# Design review: a minibinder for a Bacteroidota nucleotidyltransferase domain

The surface this binder covers combines a helix rich in aromatic side chains, the loop leading into it, and neighbouring strand and loop residues. It is mostly hydrophobic, with a few polar and charged groups. It belongs to a polymerase beta nucleotidyltransferase domain-containing protein from Bacteroidota, and the sequence shown may be just one domain of that protein.

Target: MILSTEHIKQVIVNFFTDKPVKKVWLFGSYARGEADENSDVDVLVDIDYTKPIGWEYFSWNDELSDRLKKKVDIVSAGWENKFVKPFIDKDKYIIYER

Starting binder, a helical design of 82 residues: NEEEEAYLRARHEFRKIAKRIKRVLKRMEDEDLSADERRRDWEELFKALKELREVMKKYSKEFSWNELYKIFRSMIREIAAQ

All structures here are computed, and each mutation's effect is inferred from how the predicted interface scores, not from measurement.

In the starting model, binder helices 1 and 3 flank target W55. Helix 2 runs past the target's Y49–I53 loop and reaches its Y57, F58 and W79. Each variant is made from, and compared with, the working design, meaning the best one so far. All mutations are in the binder.

1. L25→E changes a helix 1 leucine that rests on target I53, G54 and W55. Predicted affinity decreases sharply, and the mutation is dropped. The model cannot place the variant with confidence. A likely reason is that a carboxylate pressed against this nonpolar patch would lose its water without gaining a charged partner.

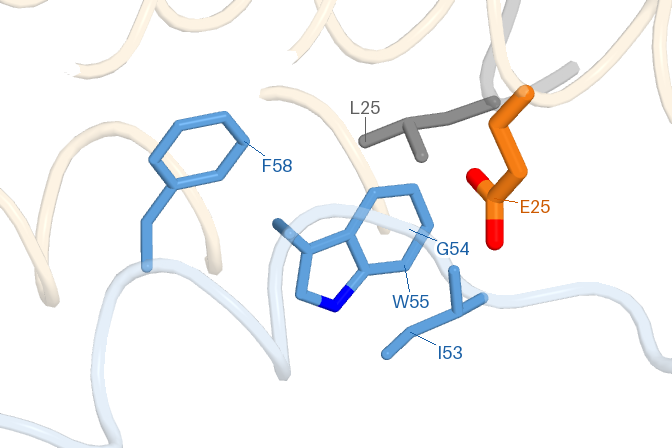
L25→E beside target I53, G54, W55 and F58, with the old side chain gray, the new one orange and target residues blue. The close-ups each come from a single predicted structure, whose polar contacts are dashed; the discussion ignores those that don't recur across predictions.

2. R38→D, R39→G and L45→P all fall in helix 2. R38 lies against target T50, K51 and P52, R39 touches target Y49 and shares a backbone hydrogen bond with it, and L45 meets target F58. The variant scores far below the working design and is set aside. No reliable binding mode emerges. Proline and glycine both tend to destabilize helices, and aspartate reverses a charge, but their effects cannot be separated here.

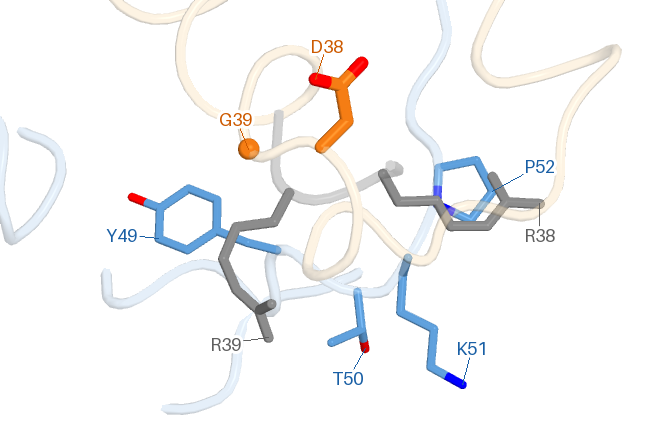
R38→D and R39→G beside target Y49, T50, K51 and P52.

3. K22→I replaces a helix 1 lysine that lies against target W55. Predicted binding is much weaker, so the lysine stays. With the variant's placement uncertain, the cause can only be inferred: lysine's flexible chain can lie along an indole ring with its charge in water, which the shorter, branched isoleucine may be unable to imitate.

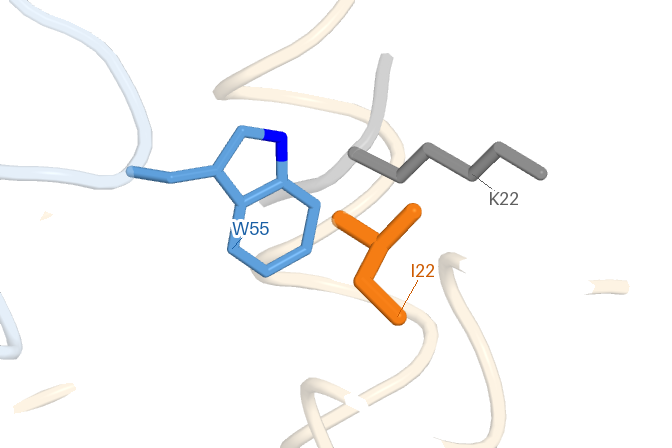
K22→I next to target W55.

4. R39→Q alters the helix 2 residue that meets target Y49 through packing and a backbone hydrogen bond. The change is computed to be unfavorable and is not kept. The complex is no longer modelled with confidence. Glutamine has the same backbone groups, so the loss may reflect arginine's greater reach or its positive charge.

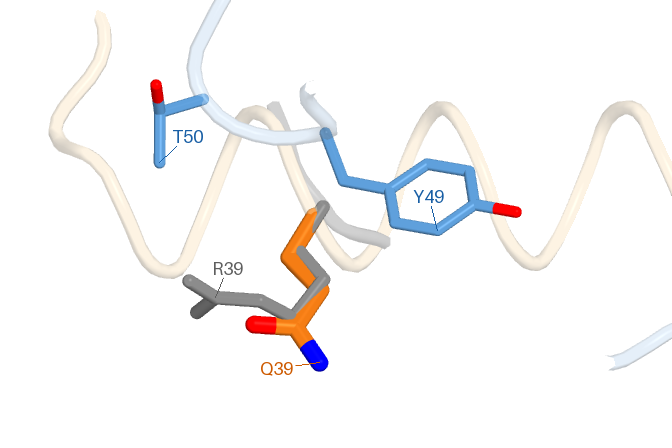
R39→Q near target Y49 and T50.

5. L25→E, R39→K and F46→R come together. L25 sits on target I53, G54 and W55, R39 on target Y49, and F46 among target I47, Y49, S76 and W79. The combination is predicted to be very harmful and is discarded. It yields no dependable docked structure. A charge at 46 would plausibly suit its nonpolar surroundings poorly, but L25→E causes a large drop alone, so this says little about the other mutations.

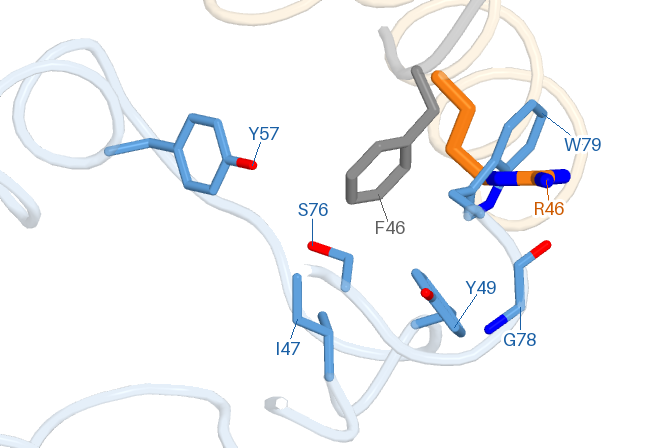
F46→R among target I47, Y49, Y57, S76, G78 and W79.

6. R38→K, E43→K and L45→A change helix 2 where it touches, respectively, the target's T50–P52 stretch, W79 and F58. Predicted affinity falls steeply, and the starting sequence remains the working design. The model finds no convincing way to dock the variant. Alanine would leave less nonpolar surface against target F58, and the charge at 43 is reversed, but neither effect is isolated.

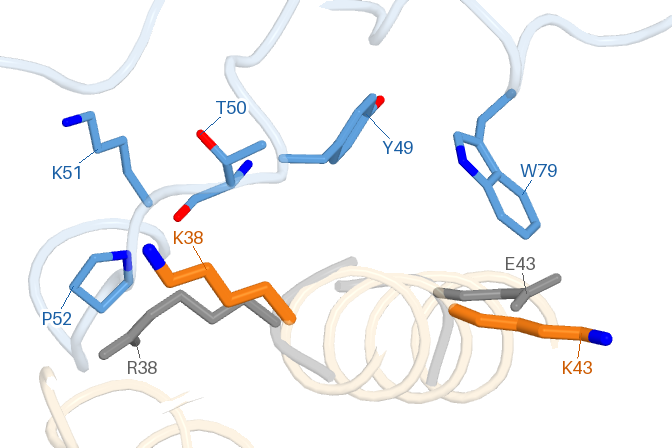
R38→K and E43→K with target Y49, T50, K51, P52 and W79.

7. L49→N replaces a helix 2 leucine that contacts target Y57 and F58. Predicted binding is much stronger, and this becomes the working design. N49 touches the same rings, while the interface shifts around it. Binder A18 now reaches target W55, W42 reaches target P20, and L45 reaches target Y57. Binder A35 leaves target T50, R38 leaves target P52, and R39 loses its backbone hydrogen bond. The smaller, polar side chain may let the helix settle differently against the rings, though the contacts do not fully explain so large a gain.

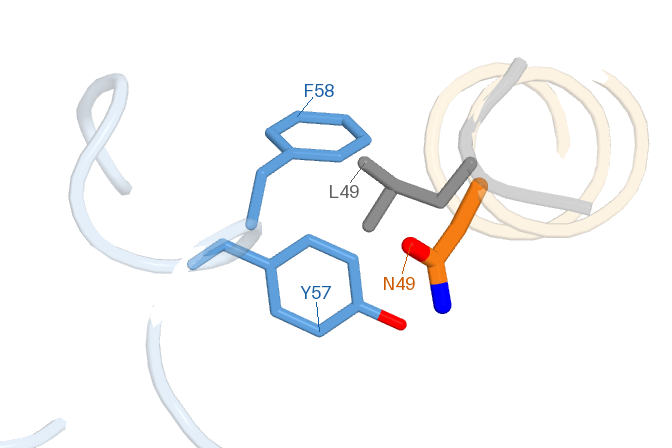
L49→N against target Y57 and F58.

8. R38→Y puts an aromatic ring in place of an arginine that now touches target T50. The variant scores below the working design, so R38 is retained. Y38 meets both T50 and P52 of the target. Elsewhere, binder W65 gains target K71, F72 gains target F58, and R73 forms a salt bridge with target D62. These added contacts do not account for the decline, though a bulky ring may fit this loop poorly.

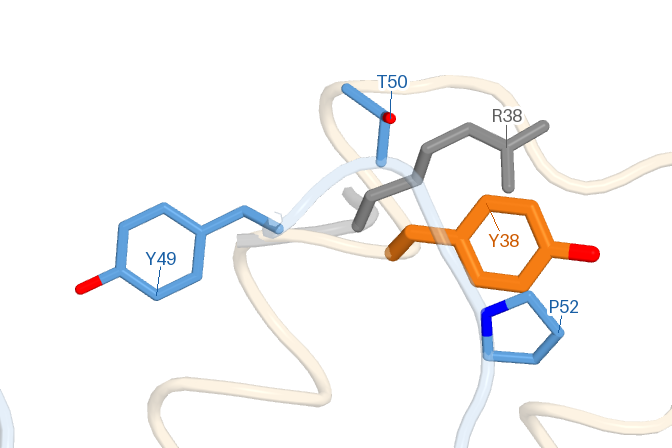
R38→Y beside target Y49, T50 and P52.

9. F46→I changes the helix 2 residue now surrounded by target I47, Y49, Y57, S76 and W79. Predicted affinity increases greatly, and I46 joins N49 in the working design. Isoleucine keeps these neighbours except Y57. Binder R73 gains a salt bridge to target D62, while A18 loses target W55. The site probably accommodates a compact aliphatic group more comfortably than a phenyl ring.

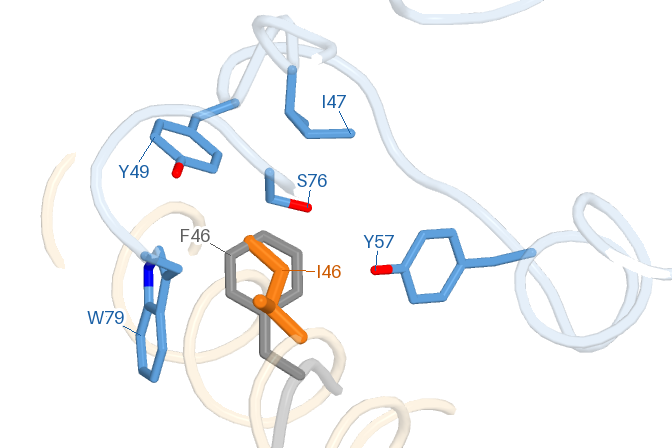
F46→I among target I47, Y49, Y57, S76 and W79.

10. N66→E alters a helix 3 residue that only grazes target D62. Predicted binding is essentially unchanged, and the mutation is not adopted. E66 has no persistent target contact, although binder F72 picks up target F58. The glutamate can probably stay in solvent, clear of the like charge on target D62.

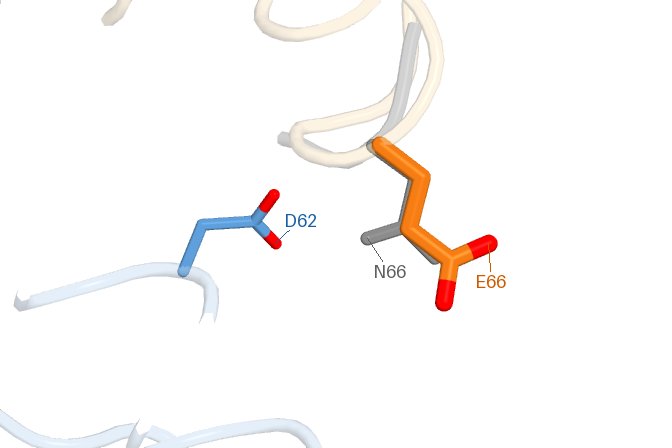
N66→E near target D62.

11. W65→S, Y69→Q and I76→V shrink side chains on helix 3. W65 brushes target K71, Y69 lies against target D62, and I76 rests on target W55. Together they are computed to be favorable, and all enter the working design. S65 makes no lasting contact, Q69 both touches and hydrogen-bonds to target D62, and V76 stays on target W55. Binder A18 regains target W55 and L52 meets target F58, while the R73 salt bridge disappears. An amide is a plausible partner for the carboxylate, but the gain cannot be assigned to any one mutation.

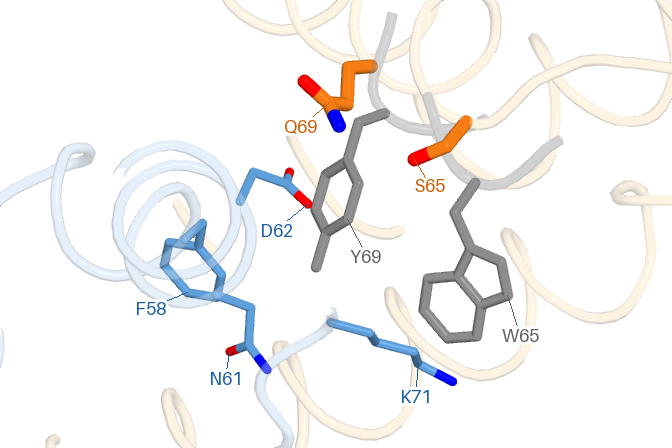
Y69→Q and W65→S with target F58, N61, D62 and K71.

12. R39→K, I79→V and A80→E are combined. R39 touches target Y49, whereas I79 and A80 on helix 3 no longer contact the target consistently. The variant scores level with the working design and is not carried forward. K39 still lies on target Y49, V79 remains out of contact, and E80 touches and hydrogen-bonds to target W55, which binder A18 loses. Lysine may preserve the reach and charge that glutamine lacks at 39, although the background differs and the other mutations could mask an effect.

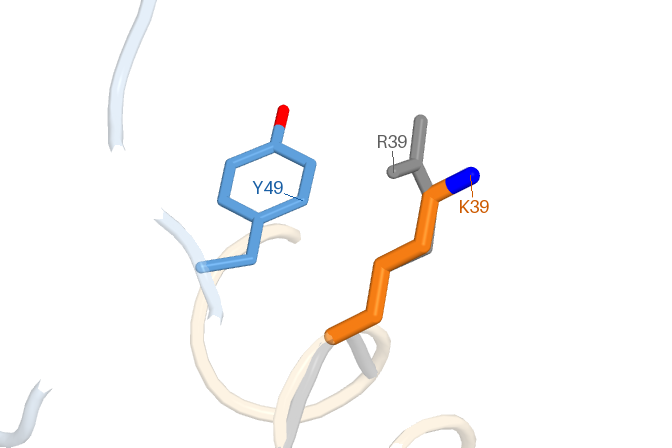
R39→K against target Y49.

13. R15→K, R38→S and F72→W place a mutation in each helix. R15 has no regular target contact, R38 now rests on target Y49 and T50, and F72 skims target F58. Predicted affinity holds steady, so the working design stands. K15 stays off the target, S38 hydrogen-bonds to the backbone of target Y49, and W72 lies against target W55. These exchanges may be individually minor or may offset one another.

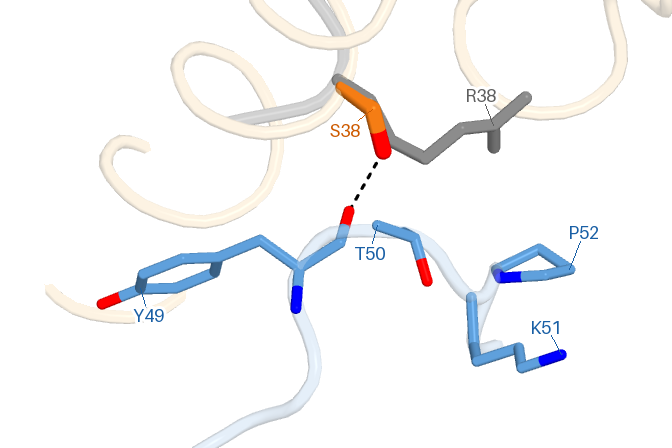
R38→S beside target Y49, T50, K51 and P52.

14. A80→E is tried alone, at an alanine with no sustained target contact. It is predicted to be harmless but brings no gain, and is left out. E80 again hydrogen-bonds to target W55. At the edge of an interface, such a bond may be worth little more than the bonds to water it replaces.

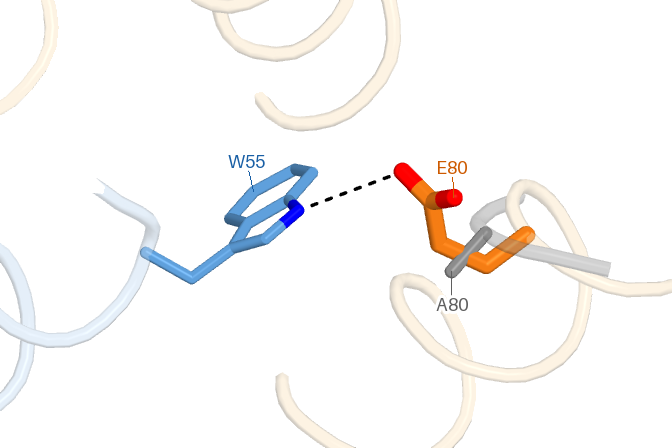
A80→E next to target W55.

15. R38→S, on its own, shortens the side chain lying on target Y49 and T50. The variant scores about the same as the working design, which keeps its arginine. Serine again trades that packing for a hydrogen bond to the backbone of target Y49, apparently an even exchange. In this background, position 38 seems to need neither length nor positive charge.

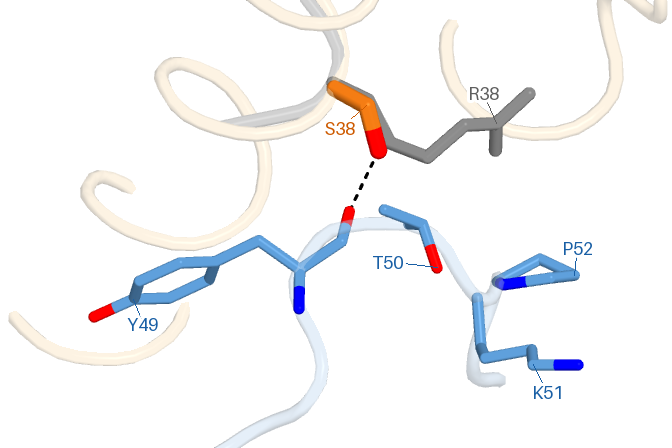
R38→S alone, with target Y49, T50, K51 and P52.

16. A48→V enlarges a helix 2 residue that touches target F58. The change is computed to be neutral and is not retained. V48 contacts the same ring, suggesting room for a branched side chain but little useful surface left to cover.

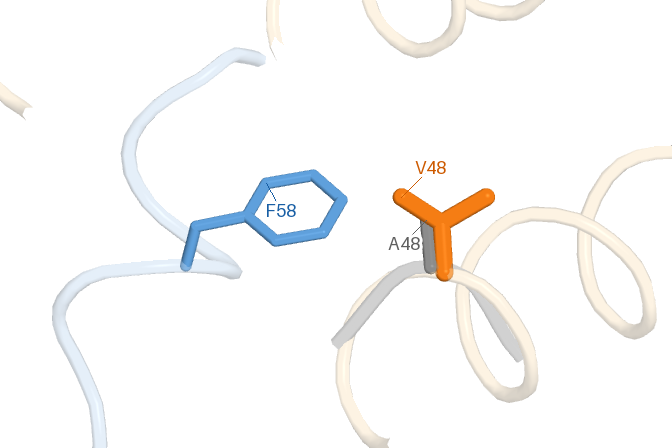
A48→V against target F58.

17. A48→L puts a longer side chain at the same contact with target F58. Predicted binding is neither stronger nor weaker, and alanine stays. Like valine, leucine reaches no new target residue, so the added bulk may point largely toward solvent.

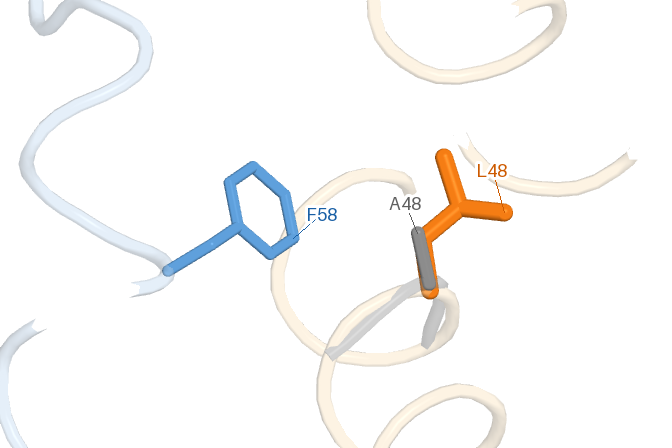
A48→L against target F58.

The best design overall is variant 11, which carries F46→I, L49→N, W65→S, Y69→Q and I76→V. It scores far above the starting design, and its interface is modelled with confidence.

Final binder: NEEEEAYLRARHEFRKIAKRIKRVLKRMEDEDLSADERRRDWEELIKANKELREVMKKYSKEFSSNELQKIFRSMVREIAAQ

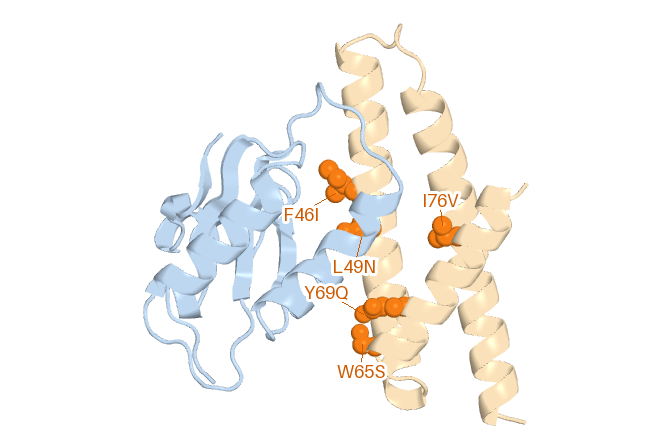
The whole final complex, with the target pale blue, the binder pale orange and side chains that differ from the start shown as orange spheres.

The predictions favor close, mostly nonpolar coverage of this target's aromatic residues. Around target W55 lie binder A18, I21, K22, L25 and V76, and the single mutations support leucine at 25 and lysine at 22. Binder W42 spans target P20, I47, Y49, I53 and Y57 and hydrogen-bonds to the backbone of target K51, although no variant tests its importance. The site formed by target I47, Y49, S76 and W79 favors a compact hydrophobic residue at binder 46. Against target Y57 and F58, the predictions prefer the smaller, polar asparagine to leucine at binder 49, with L45 alongside. Target D62 has polar partners in the final model, a hydrogen bond from binder Q69 and a salt bridge from binder R53, neither tested alone.

The predictions favor keeping a long, basic side chain at binder 39, and they tolerate serine at 38, valine or leucine at 48, and glutamate at 66 or 80. They argue against glutamate at 25, isoleucine at 22, glutamine at 39 and tyrosine at 38. Helix-breaking residues, a charge at 46 and alanine at 45 also merit caution, though these appear only in combinations. Extra contacts alone do not reliably raise predicted affinity here, and the largest computed gains come from smaller side chains at binder 46 and 49.